Designing a minibinder against a viral SbsA Ig-like protein

Let's begin with an arginine on a loop of our target, the SbsA Ig-like domain-containing protein from Prokaryotic dsDNA virus sp. Its side chain combines a hydrocarbon stem with a positively charged tip, and it shares the site with several tyrosines and a stretch of strand.

Here is the target: MIILDTNATQKIKFIPREYNADKVVITNEDTNTSVEYVGLTFTKEAYYLKTDITFSPVLKKGTFYVINVENSGESIYRDRIFCTDQTPPSSYTINEGEYIEHETTNEYIVL

Our starting minibinder has 75 residues: SEIEFVPEDPEMTEEDLEEIFSKFSEEKLEKIIEELENNDENIHVPVKLKSGKEYLVAINNLDGDYVGKIVPKED

Backbone model:
Amino acid sequence: MIILDTNATQKIKFIPREYNADKVVITNEDTNTSVEYVGLTFTKEAYYLKTDITFSPVLKKGTFYVINVENSGESIYRDRIFCTDQTPPSSYTINEGEYIEHETTNEYIVL
Amino acid sequence: SEIEFVPEDPEMTEEDLEEIFSKFSEEKLEKIIEELENNDENIHVPVKLKSGKEYLVAINNLDGDYVGKIVPKED
Repeated sequence: MIILDTNATQKIKFIPREYNADKVVITNEDTNTSVEYVGLTFTKEAYYLKTDITFSPVLKKGTFYVINVENSGESIYRDRIFCTDQTPPSSYTINEGEYIEHETTNEYIVL
Repeated sequence: SEIEFVPEDPEMTEEDLEEIFSKFSEEKLEKIIEELENNDENIHVPVKLKSGKEYLVAINNLDGDYVGKIVPKED
């Protein structure tokens, strides 16, 4: 799950299946309406792909979205977004090297 | 459904890969597949090898195509 805030321009960083991308589709889960973003600059950083998106309209606090990243009509990454207006320094908690994990499940169960 | 694992580290040995796979029981894989059938999220599983090498297994479902990329965990 990606955590974003209500700022207009925000960075998305993810591990895609492929590194060529030409579109991002953001779907509001409450309204089932979608906005397409094209002409974005994607940068590969190791095994990640990243882009800045200027959201128009801005994301609504307390709302879940689906992000779908595409290349030539094929999906290369899909995830869920939660928007909050309180971006606690999540980087503050995460920058401590704490693993909250990128999952919302029981990752701490021993393998 | 079956997860296709894709190693992305050219320095990974067969022994490293076998050690990673030993962390995934059949029961755990079935639970991962079941979870991915029901949502649009990604599952990231960190794995630390005996050597101290660290990997991230990034697993998702795109339209019934289950892929687990195995990448070096960033420092």

That arginine is the target's Arg17. Every mutation we discuss is in the binder, and each variant is built on and compared with the baseline, the best design so far. All structures and binding effects here are computed, and would take experiments to confirm.

We start with E8L and E54K. Glu8, in a binder loop, rests on target Tyr47 and makes a backbone hydrogen bond to it, while Glu54, on strand 3, has no regular partner. Predicted affinity is higher, so both mutations stay. Leu8 keeps the same contacts, Lys54 remains unengaged, and the pose shifts. Leucine may suit the aromatic ring better, though we cannot separate the two changes.

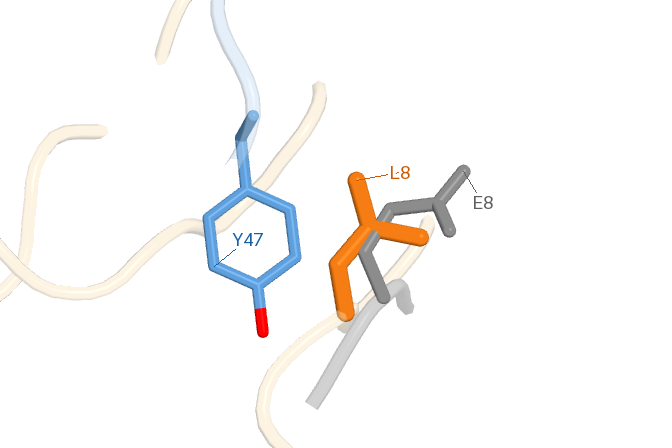
E8L beside target Tyr47, with the old side chain gray, the new one orange and the target's residues blue. Dashes in these pictures mark polar contacts in a single prediction; the text follows the consensus of the predictions, so the two can differ.

Next come N39T and K69L. Asn39, on helix 2, makes no lasting contact; Lys69, on strand 4, lies against target Ile15 and Arg17 and hydrogen-bonds to that loop's backbone. The pair gives higher predicted affinity and joins the baseline. Leu69 covers target Ile15, Pro16 and Arg17, and in the shifted pose binder Glu4 forms a salt bridge with Arg17. Removing a positive charge beside the arginine plausibly helps, although Thr39 could contribute indirectly.

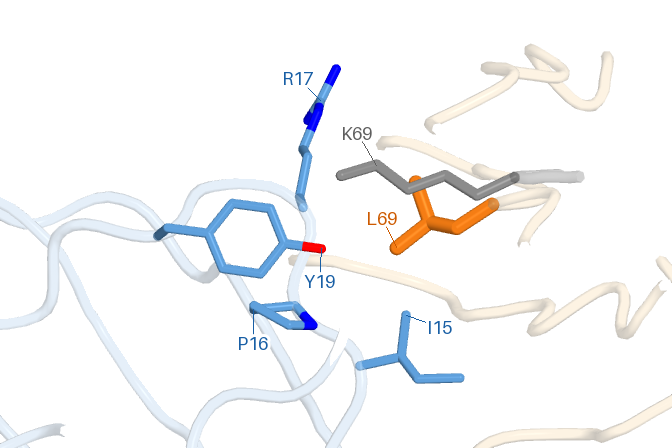
K69L with target Ile15, Pro16, Arg17 and Tyr19.

Now take L62I and D65E. Leu62, on strand 3, nestles among target Arg17, Ser75, Ile76 and Tyr77, and Asp65, on strand 4, pairs with Arg17. Predicted affinity is far lower. Ile62 trades target Ile76 for Arg78, and Glu65 keeps its salt bridge while binder Glu4 loses its own. Since the chemistry hardly changes, shape or reach is the likely problem.

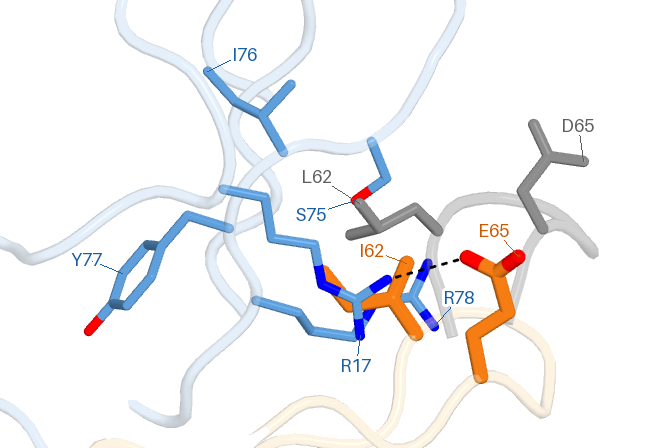
L62I and D65E with target Arg17 and Ser75 through Arg78.

D40G and N42S alter one binder loop. Asp40 touches target Val66 and Arg78, sits near the like-charged Glu29 and bonds backbone to backbone with Asp79. Asn42 leans on target Tyr77 and Asp79, with a backbone hydrogen bond to the latter. This variant has much lower predicted affinity. Gly40 only grazes the surface, Ser42 holds Asp79 but leaves Tyr77, and binder Asp63 and Asp65 lose their salt bridges. Either mutation could be responsible.

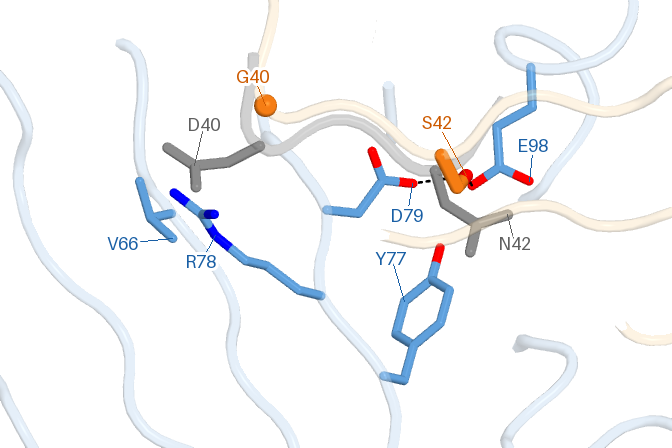
N42S and D40G with target Val66, Tyr77, Arg78 and Asp79.

What about N42S with D65E, changing the asparagine on target Tyr77 and the aspartate paired with target Arg17? Again, predicted affinity is far lower. Glu65 retains the salt bridge and others appear elsewhere, yet Ser42 still misses Tyr77. That lost packing is a reasonable suspect, as is the longer acid at position 65.

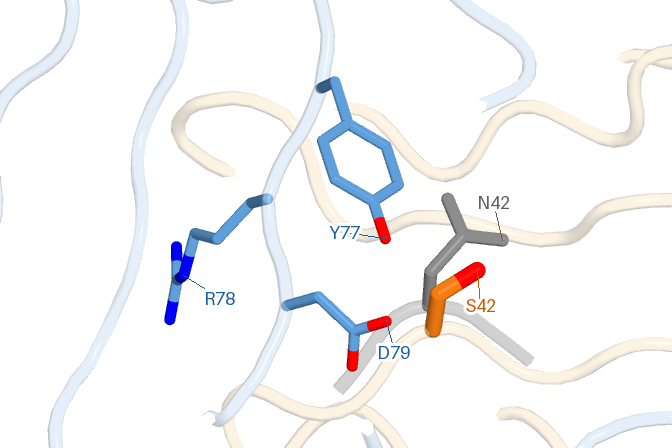
N42S with target Tyr77, Arg78 and Asp79.

V6E comes alone, replacing a strand 1 valine that has no consistent contact with the target. Predicted affinity comes out higher, and we carry it forward. Glu6 makes a salt bridge with target Arg17, joining binder Glu4 and Asp65. Here we can credit one mutation, probably because it adds complementary charge around the arginine.

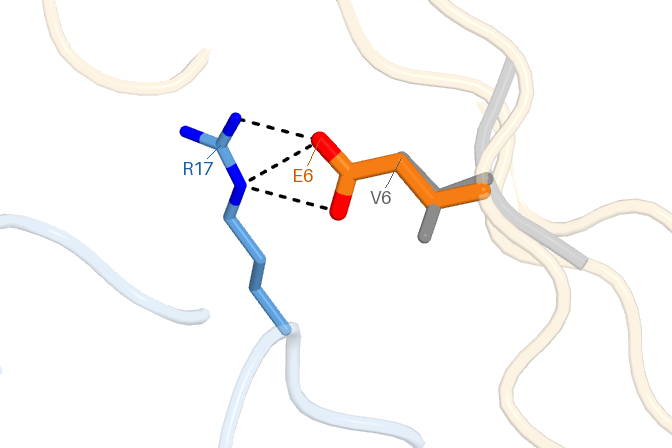
V6E with target Arg17.

Consider N42H and A58F. Asn42 sits against target Tyr77 and Asp79, and Ala58, on strand 3, against Ile15. The result is much lower predicted affinity. The variant cannot be placed reliably on the target, so we have no new contacts to read. Crowding by the larger rings is only a guess.

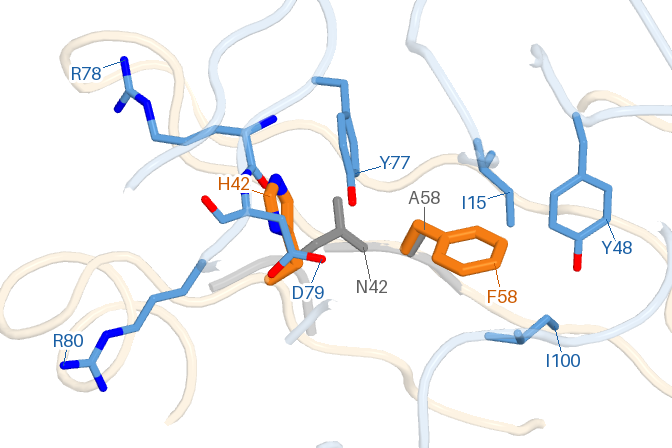
N42H and A58F laid onto the earlier design's pose, with target Ile15, Tyr48, Tyr77 and Asp79.

D40G returns, now with I59F. Asp40 still lies against target Val66 and Arg78, near Glu29, while Ile59, on strand 3, has no stable target contact. Predicted affinity is higher, making this the new baseline. Gly40 skims target Arg78 through Arg80, Phe59 stays off the interface, and binder Val45 reaches target Ile100. Relief of repulsion from Glu29 or altered packing within the binder might explain it. It also casts more suspicion on N42S in the earlier pairing.

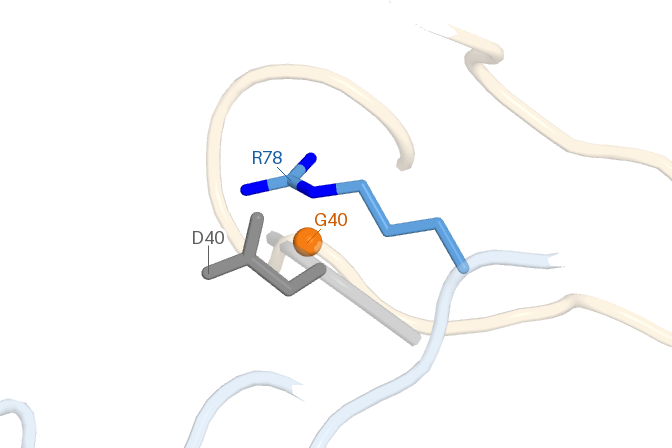
D40G near target Arg78, with the old binder laid onto the new pose.

We turn to N42D and L69E. Asn42 contacts target Tyr77 and Asp79, and Leu69 now rests on Pro16 and Arg17. With these acids, predicted affinity is far lower. Asp42 leaves Tyr77 and puts negative charge beside Asp79; Glu69 leaves Pro16; and binder Glu4 and Glu6 lose their bridges to Arg17. Repulsion and lost packing may both contribute, so an acid near the arginine is no guarantee.

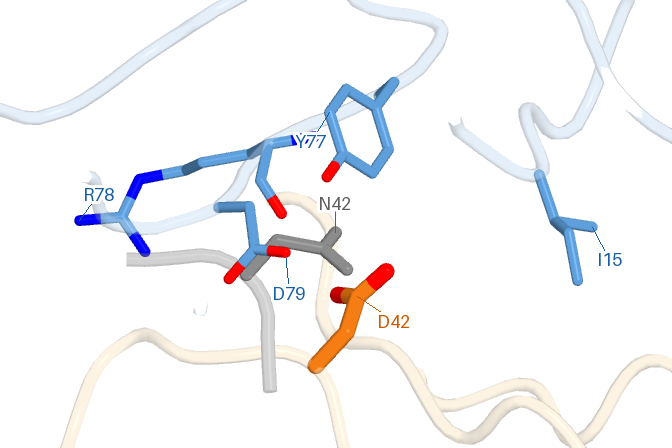
N42D with target Ile15, Tyr77, Arg78 and Asp79.

P46N and V47Q take us to strand 2, where neither original residue steadily engages the target. Predicted affinity is about the same, and the baseline stands. Asn46 brushes target Glu107, Gln47 finds no partner, and binder Val45 slips off target Ile100. These positions seem peripheral.

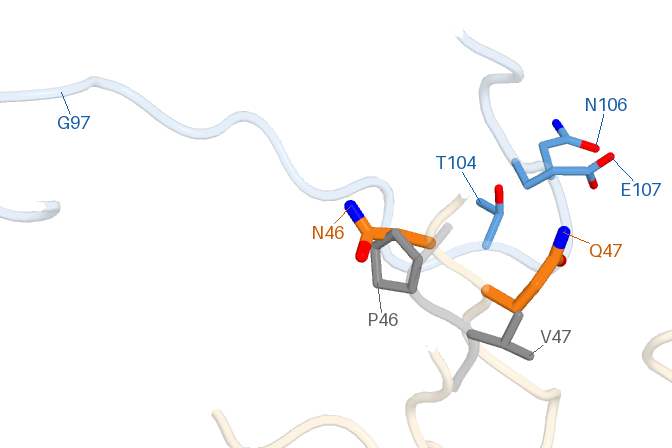
P46N and V47Q with target Thr104, Asn106 and Glu107.

Then we have D9E and N60D. Asp9, in a loop, touches target Tyr47; Asn60, on strand 3, lies against target Arg78 and hydrogen-bonds to its backbone. There is little change in predicted affinity, and neither is kept. Glu9 has only a glancing contact with Tyr47, while Asp60 does what the asparagine did, suggesting that the hydrogen bond and fit matter more there than charge.

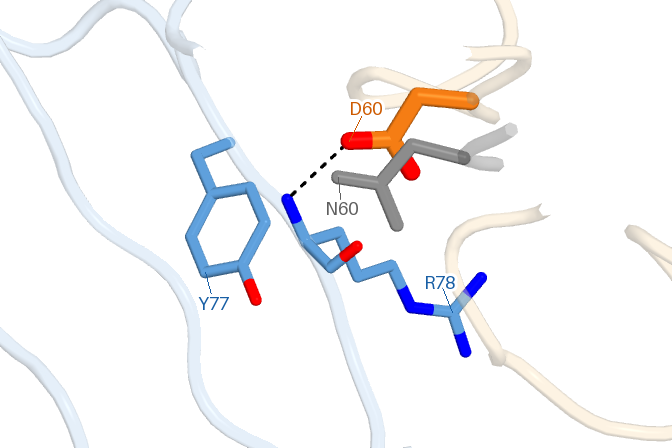
N60D with target Tyr77 and Arg78.

With L62S and D65K, we revisit the leucine between target Arg17 and the Ser75 to Tyr77 strand, and the aspartate paired with Arg17. Predicted affinity ends up much lower. Ser62 hydrogen-bonds to Arg17 but gives up target Ile76. Lys65 pairs with target Glu74 yet brings positive charge close to Arg17, and the bridges from binder Glu4 and Glu6 disappear. The new polar contacts apparently cannot make up for the disruption.

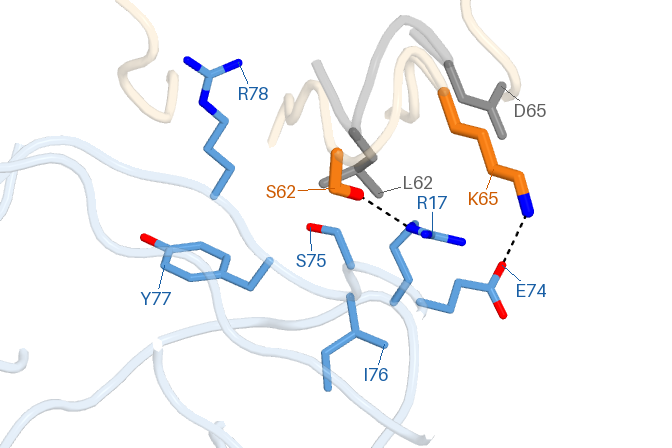
L62S and D65K with target Arg17 and Glu74 through Arg78.

Back on strand 2, P46T and K48I replace residues without regular target partners. Predicted affinity barely moves, so we keep the baseline. Yet Thr46 and Ile48 form backbone hydrogen bonds and side-chain contacts along the target's tail, Tyr108 to Leu111, as binder Val45 leaves target Ile100. Perhaps ordering a flexible tail costs about what those contacts return.

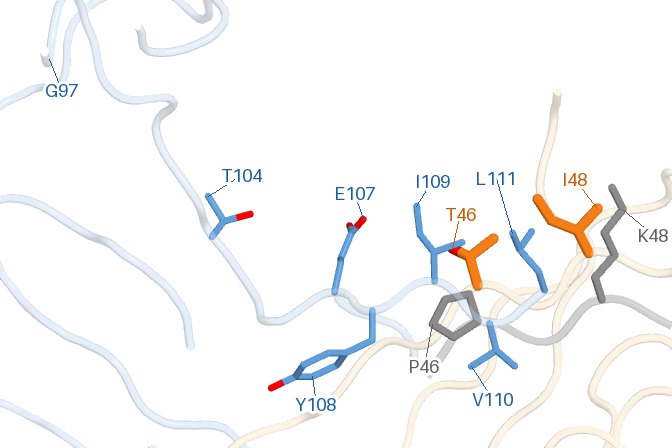
P46T and K48I with target Glu107 through Leu111.

Now look at L62F and V67L. Leu62 occupies its niche between target Arg17 and Ser75 to Tyr77, and Val67, on strand 4, just reaches Arg17. This pair has far lower predicted affinity. Phe62 keeps the same neighbors and Leu67 presses on Arg17, but binder Glu4 and Glu6 lose their salt bridges. Extra bulk may disturb how the arginine meets those acids.

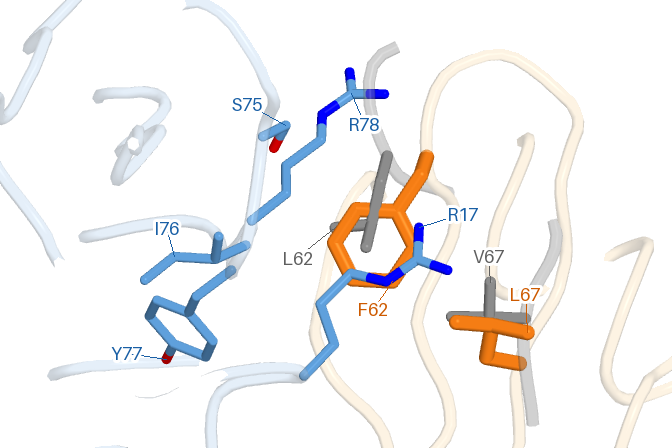
L62F and V67L with target Arg17 and Ser75 through Arg78.

P46S and K48R again change the unengaged proline and lysine of strand 2. Predicted affinity is essentially level, and the baseline is unchanged. Ser46 lightly touches the target's tail, Arg48 meets target Leu111, and binder Val45 moves from target Ile100 to Tyr108. Tail contacts again appear to add little.

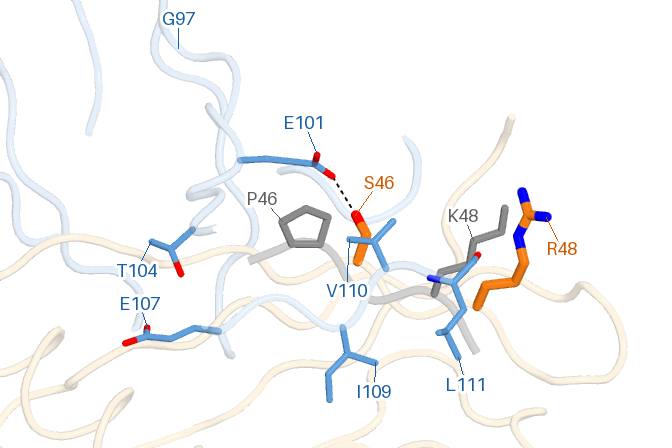
P46S and K48R with target Glu101, Ile109, Val110 and Leu111.

Take L56Y and L69R. Leu56, on strand 3, grazes target Ile15 and Tyr48, and Leu69 lies on Pro16 and Arg17. Predicted affinity is much lower. Tyr56 only brushes Tyr48, while Arg69 keeps the packing and adds hydrogen bonds to the target loop's backbone. Binder Asp9 and Val45 lose their contacts. Positive charge beside Arg17 is a plausible cause, though the tyrosine may share the blame.

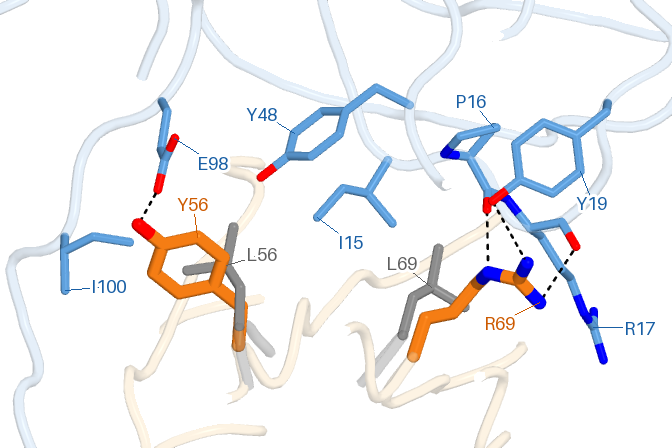
L69R and L56Y with target Ile15, Pro16, Arg17 and Tyr48.

The best design overall therefore carries V6E, E8L, N39T, D40G, E54K, I59F and K69L. Its interface is confidently modelled, and its predicted affinity is far higher than that of the starting design.

Here is its sequence: SEIEFEPLDPEMTEEDLEEIFSKFSEEKLEKIIEELENTGENIHVPVKLKSGKKYLVAFNNLDGDYVGLIVPKED

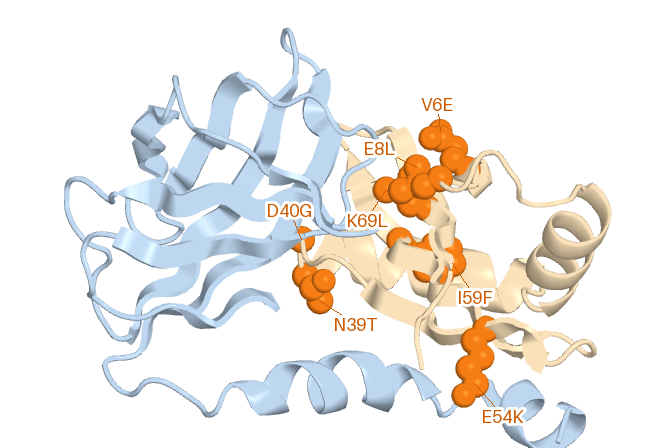
The whole final complex, with the target pale blue, the binder pale orange and side chains that differ from the start as orange spheres.

So what does this target want? The predictions favor acids at binder positions 4, 6 and 65 around target Arg17, with aspartate at 65, and leucines at 62 and 69 against the arginine and its neighbors. Along the target's Tyr77 to Asp79 strand, they favor asparagine at binder position 42 and accept asparagine or aspartate at 60. Binder Leu8, Val71 and Pro72 supply a nonpolar surface for target Tyr47.

Most mutations come in pairs, so the cautions are inferences: avoid charge at binder position 69, a different size or shape at 62, a longer or positive side chain at 65, and replacing Asn42. Reaching for the target's tail brings no clear predicted gain.